User: How can a nanobody grip a surface where exposed hydrophobic side chains lie among charged groups that are costly to strip of water? The target is 7,8-dihydroneopterin aldolase from Alphaproteobacteria.

Target sequence: MAITRIFIRNLELLARIGIHGHEQGMPQPVRINVDLEAEASPRQDSVEEVVDYETIANGIRDIIADGHINLAETLAERIAAKCLADARVSKARIRVEKLHALQGAEAAGVEIERP

Starting nanobody: QVQLVESGGGSVQAGGSLRLSCAASGNIDSIILIGWFRQAPGKEREGVAALDTKYGNPYYADSVKGRFTVSLDNAKNTVYLQMNSLKPEDTALYYCAAVDELGPGGILSPESYDYWGQGTQVTVSA

Backbone model:
């Protein structure tokens, strides 16, 4: 079985995320990376035949738009679950970076792989 | 001290298109979200589409995905809503809204927005 890898690199968004008092109500920049493994592309040139990275990006935006999320891990888990809901996706690796979380660091965050 | 002025509303038959404009002026440098809301007679005001001003990420209500497109012209400080494949259900008073600090509510929740325009009517006939 051939595997296609689908990815989103460095999607930057304003997200309400974090448990600290100064984070409540103040959106902060996050950077998200998605790497998926899926069944090989079919022969037809059709968006219905492939895992669509635009649909994945819109799913991420929907999660962020819904409200405040306390942990970067929770955001990563929700993104992974959304990606794996497509039966063609066999593995999802999600990286969530908080760009202003740690003074002196470019970013701090989590990366998960599911299953 | 943010002023929002909508335009472009009108009447159209189902399946048609309209483009709404929202001109922003005043102290707009601090605005982080700007978008479109609508209110049909007898219904609550609901979010339609919004756009963050830093990265340009668009957000859409499920009812309009694939039909409406929100965009921003930074040179003119104008936000647009391109509405295609209009349905009678889209008939409403459409408002532009903006906010400089978003609370815990959703991006498409009217409660999250502080600055509002006066509205422009969109009427879609069967």
């Amino acid at each position: 079985m051939a595997i296609t890898r689908i990815f989103i690199r460095n999607l930057e968004l304003l997200a309400r995320i974090g448990i600290h008092g100064h984070e409540q109500g103040m959106p902060q920049p996050v950077r998200i990376n998605v790497d998926l493994e899926a069944e090989a592309s079919p022969r037809q040139d059709s968006v219905e035949e492939v895992v669509d990275y635009e649909t994945i990006a819109n799913g991420i935006r929907d999660i962020i738009a819904d409200g405040h999320i306390n942990l970067a891990e929770t955001l990563a888990e929700r993104i992974a679950a959304k990606c794996l809901a497509d039966a063609r996706v066999s593995k999802a690796r999600i990286r969530v970076e908080k760009l202003h979380a740690l003074q002196g660091a470019e970013a701090a965050g989590v990366e998960i792989e599911r299953p | 001290q943010v002023q929002l002025v909508e335009s472009g509303g009108g009447s159209v038959q189902a399946g048609g298109s309209l483009r709404l404009s929202c001109a922003a002026s005043g102290n707009i440098d601090s605005i982080i979200l700007i978008g479109w809301f609508r209110q049909a007679p007898g219904k609550e005001r609901e979010g339609v589409a919004a756009l963050d001003t830093k990265y340009g990420n668009p957000y859409y209500a499920d009812s309009v995905k694939g039909r409406f497109t929100v965009s921003l012209d930074n040179a003119k400080n104008t936000v647009y809503l391109q509405m295609n494949s209009l349905k009678p259900e889209d008939t409403a008073l459409y408002y532009c809204a903006a906010v400089d600090e978003l609370g815990p509510g959703g991006i498409l929740s009217p409660e999250s927005y502080d600055y509002w325009g006066q509205g422009t009517q969109v009427t879609v006939s069967a």

Reply: It needs to cover the nonpolar patches while giving buried polar groups new partners. Here CDR2 meets the target's strand at E12 to L14 and helix around R61, while CDR3 reaches the target's R16, P27 and A65. All structures and binding outcomes are computed predictions, not measurements. Numbering is sequential along each chain, not an antibody scheme. Substitutions are always in the binder, and each candidate is compared with the reference, the best design so far.

User: P58 in CDR2 rests on target R61, and L102 in CDR3 on target R16 and P27. Does P58N/L102F favor or disfavor predicted binding?

Reply: It strongly disfavors it in the model, which finds no reliable pose. Losing proline may loosen CDR2, or phenylalanine may crowd CDR3.

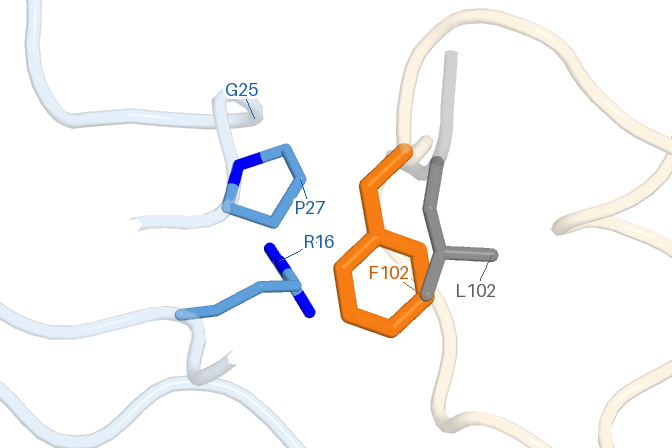
L102F is shown near target R16, G25 and P27, with the old side chain gray, the new one orange and target residues blue. Dashes in these pictures mark polar contacts in a single prediction; the text counts only contacts that most of the models share.

User: Y59 in CDR2 lies against target R61 and A65, while G106 in CDR3 grazes target R16, A65 and D66. Is Y59K/G106Q a stronger predicted binder?

Reply: No, it is predicted to be far weaker, with no dependable placement. Lysine removes a broad ring and puts positive charge near the target's arginine, a plausible but unisolated cause.

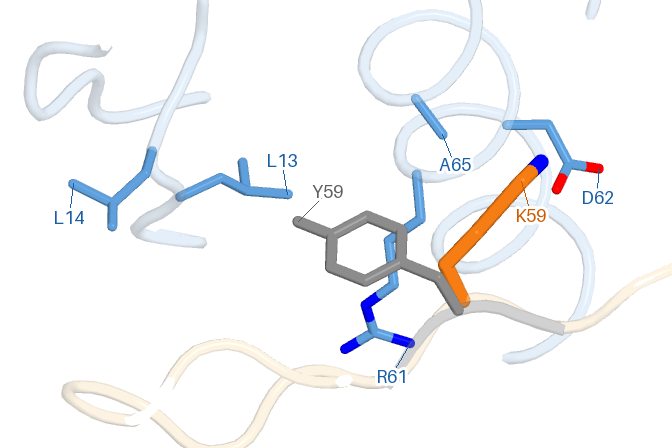
Y59K is laid onto the earlier pose beside target R61, D62 and A65.

User: Y55 in CDR2 covers target E12, L13, L14 and P29, and P58 touches target R61. Might Y55K/P58W be expected to bind more poorly?

Reply: Yes, much poorer binding is expected, and the pose is uncertain. Charged lysine probably suits that largely nonpolar patch badly, though tryptophan could also distort the loop.

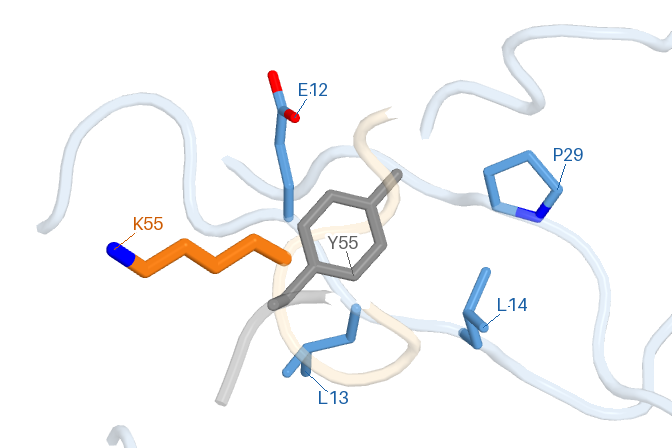
Y55K is shown with target E12, L13, L14 and P29.

User: N57 in CDR2 touches target L13 and hydrogen-bonds to target R61 and the E12 backbone. I107 in CDR3 sits on target A65, joined by a backbone hydrogen bond. After N57L/I107V, does the modeled binder attach better?

Reply: No, it is predicted to attach far less well and has no trustworthy pose. Leucine cannot make asparagine's side-chain hydrogen bonds, which seems a greater loss than trimming isoleucine.

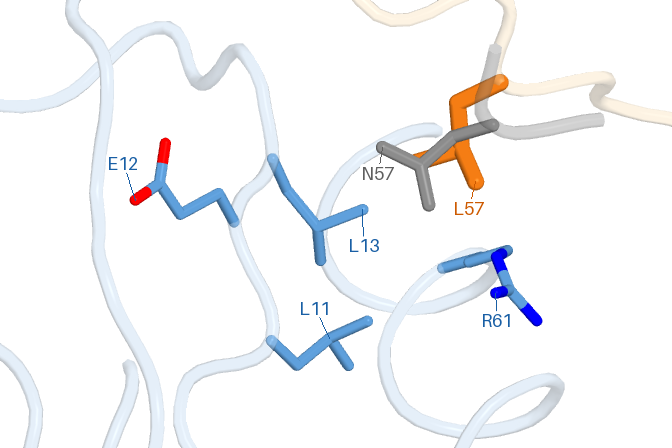
N57L is shown among target L11, E12, L13 and R61.

User: G106 only skims the target around D66, and I107 holds target A65. How does G106Q/I107L affect predicted binding?

Reply: It favors binding in the model and becomes the reference. Q106 lies against target D66 and hydrogen-bonds to it, while L107 preserves the packing and backbone bond with A65. The new bond may explain the gain, although leucine could contribute. Since glutamine is tolerated here, Y59K looks the likelier culprit in the earlier pairing.

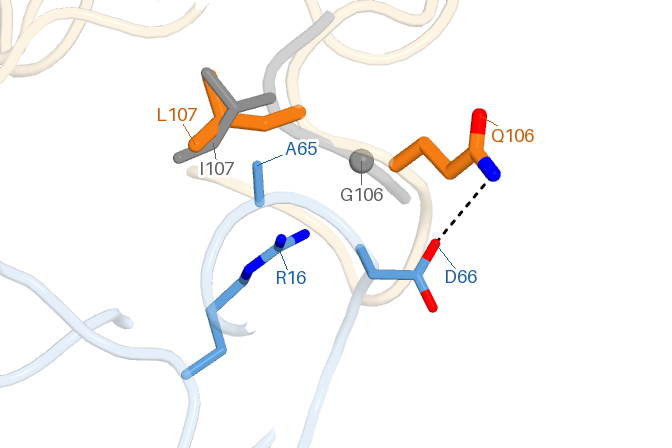
G106Q/I107L is shown beside target R16, A65 and D66.

User: Y55 spans target E12 to L14 and P29, and P104 in CDR3 shares a backbone hydrogen bond with target H68. Is Y55I/P104V predicted to bind more strongly?

Reply: No, far more weakly, and the model cannot place it convincingly. Isoleucine is hydrophobic but lacks a flat face, and valine gives up proline's backbone restraint. Either could matter.

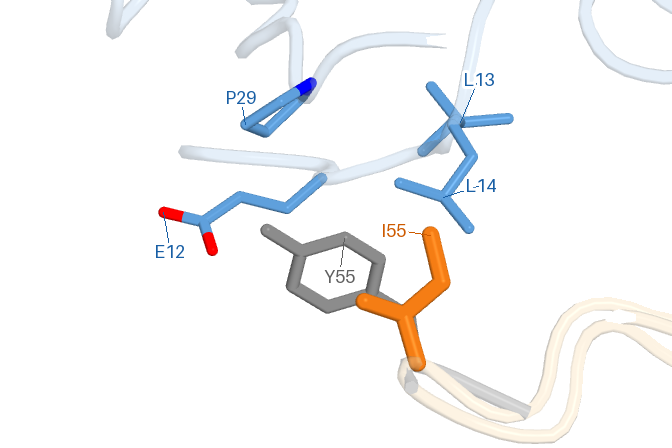
Y55I is laid onto the earlier pose over target E12, L13, L14 and P29.

User: I28 in CDR1 makes no lasting target contact, while Y55 covers that same strand patch. Might I28T/Y55F be expected to bind more poorly?

Reply: No, it should bind better, and both substitutions carry forward. F55 touches the same target residues, and T28 stays out of steady contact. Dropping the hydroxyl may make the ring easier to bury, but the contacts do not explain the gain.

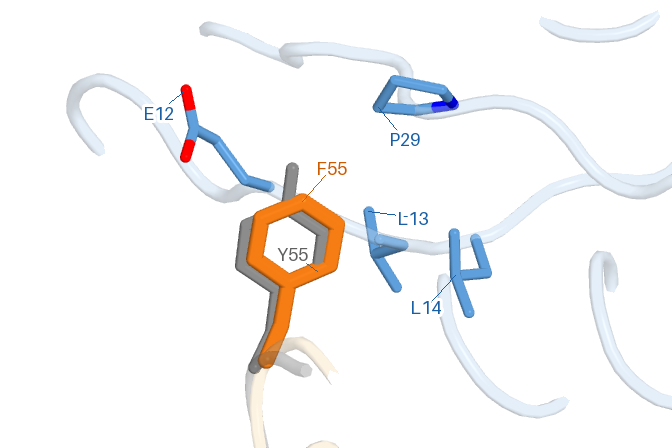
Y55F is shown against target E12, L13, L14 and P29.

User: Q106 hydrogen-bonds to target D66. L107 now touches target R16 as well as A65, keeping its backbone bond to the latter. Does Q106W/L107H attach better in the model?

Reply: No, it is predicted to attach less well. W106 rests on target A65 and D66, and H107 on A65, but both hydrogen bonds and the R16 contact disappear. Added ring surface apparently fails to compensate.

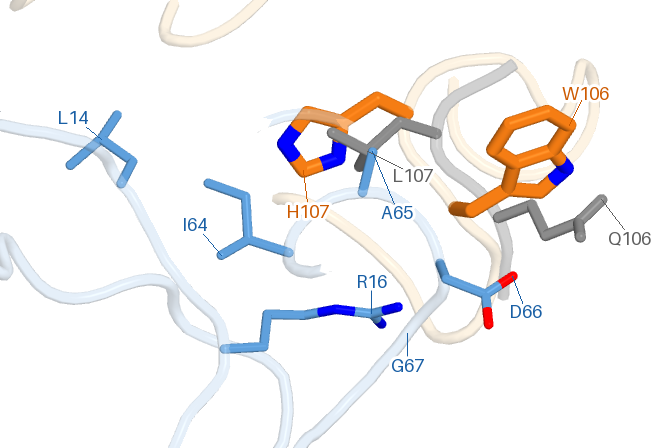
Q106W/L107H is shown near target R16, A65 and D66.

User: In CDR3, E101 brushes target M26, and L102 leans on target R16 and P27. Does E101L/L102G favor or disfavor computed binding?

Reply: It heavily disfavors computed binding. L101 does settle against target M26, but G102 only skims its surroundings, and binder L107 loses target R16. Glycine probably leaves P27 uncovered and the loop too flexible.

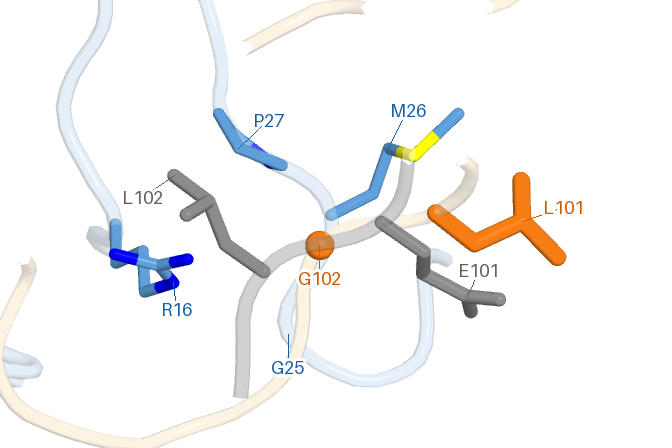
E101L/L102G is shown with target R16, G25, M26 and P27.

User: F55 covers the target's strand patch, and the backbone of G105 in CDR3 hydrogen-bonds to target R16. Is F55M/G105F a stronger predicted binder?

Reply: No, it is predicted to be much weaker, without a credible pose. Flexible methionine may be a poor replacement for the ring, and phenylalanine may not fit where glycine brings the backbone close to the target.

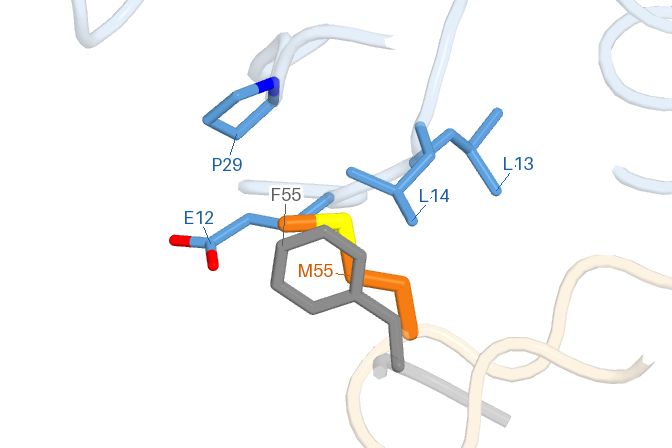
F55M is shown beside target E12, L13, L14 and P29.

User: With F55 on that patch, P104 only lightly touches target R16, G67 and H68 in this reference. Might F55Y/P104Q be expected to bind more poorly?

Reply: Yes, poorer binding is expected. Y55 keeps the ring's contacts, and Q104 grazes target R16, Q24 and G25. Elsewhere, binder Q106 loses its bond to target D66 and L107 its contact with R16. This suggests that CDR3 shifts without proline, though the restored hydroxyl may also cost something.

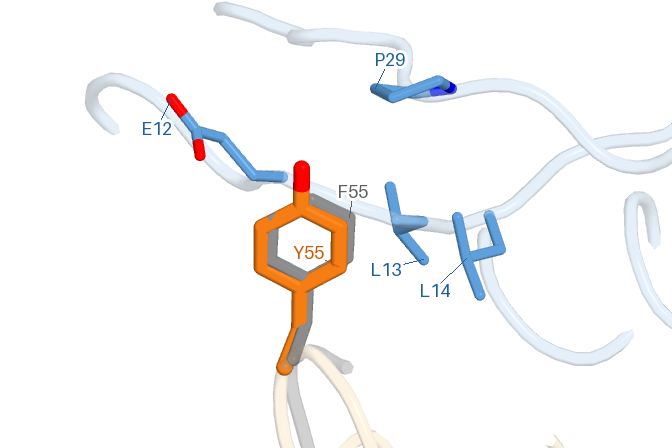
F55Y is shown over target E12, L13, L14 and P29.

User: Y59 rests on target R61 and A65, and Q106 bonds to target D66. After Y59N/Q106R, is attachment predicted to improve?

Reply: No, it is predicted to worsen greatly. R106 forms a salt bridge with target D66, and N59 hydrogen-bonds to the target's R61 backbone, but tyrosine's packing is gone. As with Y59K, losing the ring may be the problem, and an exposed salt bridge often repays little.

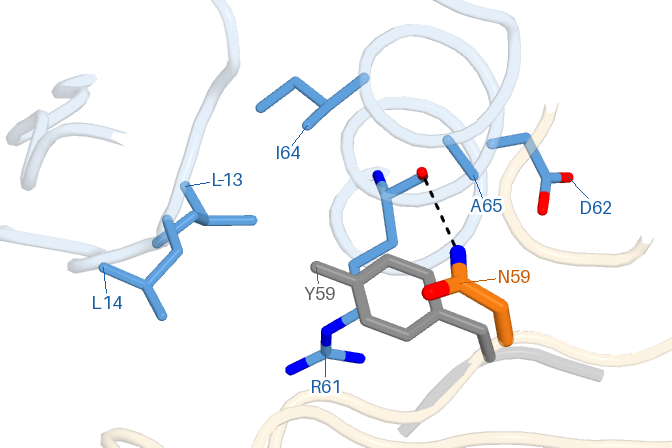
Y59N is shown near target R61, D62, I64 and A65.

User: K54 in CDR2 touches target L14, and L102 touches target R16 and P27. What does K54V/L102P do to predicted binding?

Reply: It favors predicted binding, making this candidate the reference. V54 stays on target L14, which binder I32 now reaches too. P102 keeps only target P27, but binder G103 gains a backbone hydrogen bond with target G25, and P104 packs against G25. Valine plausibly suits the leucine and proline may preshape CDR3, though neither is tested alone.

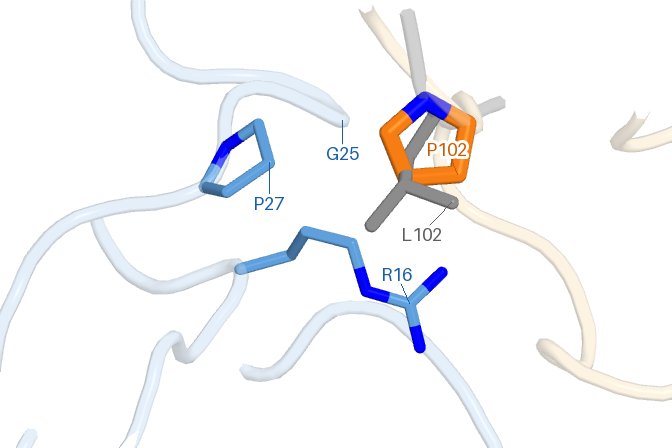
L102P is shown with target R16, G25 and P27.

User: E101 now rests on target M26. P104 touches target G25 and makes a backbone bond with target H68. Is E101N/P104K predicted to be stronger?

Reply: No, predicted binding is far weaker. K104 keeps the H68 bond, packs on target Q24 and H68, and hydrogen-bonds to Q24. However, N101 hardly reaches target M26, binder G103 loses its G25 bond, and binder I32 leaves target L14. The new contacts seem to come at the expense of the overall fit.

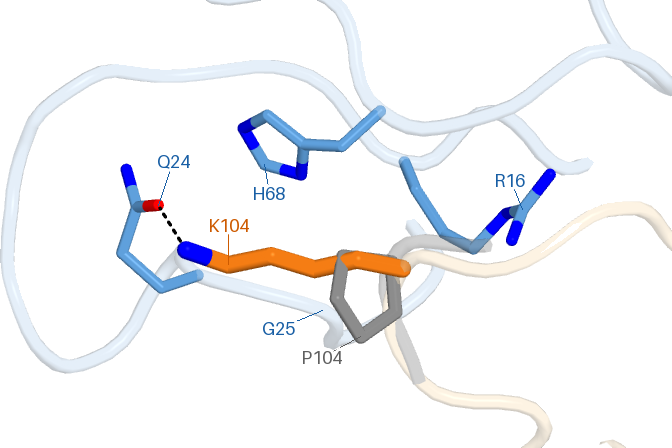
P104K is shown among target R16, Q24, G25 and H68.

User: D52 in CDR2 lies against target L14, and P102 against target P27. Might D52N/P102Y be expected to bind more poorly?

Reply: Yes, far poorer binding is expected, with no reliable pose. As with L102F, an aromatic ring may be too bulky here, though removing aspartate's charge could also disturb CDR2.

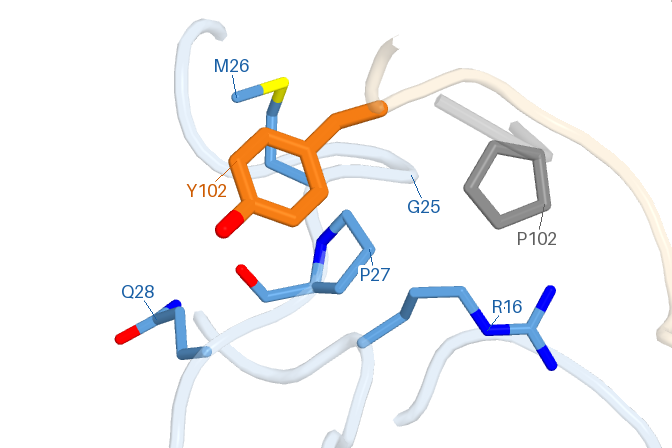
P102Y is laid onto the earlier pose near target R16, G25, M26 and P27.

User: Which design ranks highest overall?

Reply: The one carrying I28T/K54V/Y55F/L102P/G106Q/I107L. It is predicted to bind far better than the start, with a confidently modeled interface.

Its sequence: QVQLVESGGGSVQAGGSLRLSCAASGNTDSIILIGWFRQAPGKEREGVAALDTVFGNPYYADSVKGRFTVSLDNAKNTVYLQMNSLKPEDTALYYCAAVDEPGPGQLLSPESYDYWGQGTQVTVSA

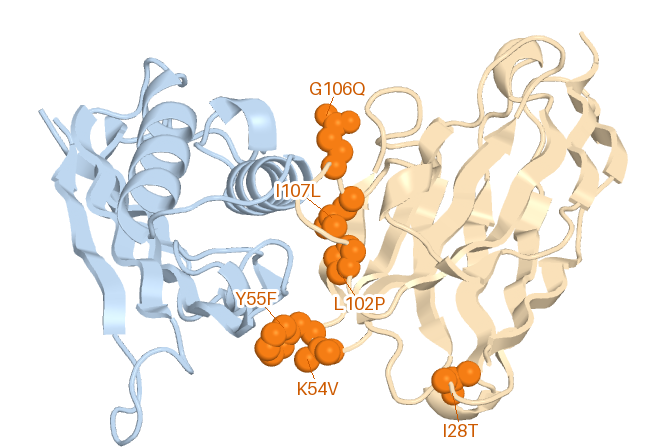
The whole final complex shows the target in pale blue, the binder in pale orange and the side chains that differ from the start as orange spheres.

User: What does this target want from a binder?

Reply: In CDR2, the predictions favor an aromatic ring at 55, with phenylalanine in the best design, and nonpolar V54 beside target L14. They favor keeping N57 for hydrogen bonds to target E12 and R61, and P58 and Y59 against the helix. Nearby, framework K65 retains its salt bridge with target D62.

In CDR3, they favor compact prolines at 102 and 104, with glycines at 103 and 105 offering backbone to target R16. E101 rests on target M26, Q106 supplies a neutral hydrogen bond to target D66, and L107 covers target R16 and A65.

Because substitutions come in pairs, individual preferences remain inferences. Still, the predictions discourage losing the rings at 55 or 59, removing the amide at 57, replacing P104, putting glycine or an aromatic at 102, or adding bulk at 105. A new polar contact seems worthwhile only when the surrounding packing and backbone bonds survive.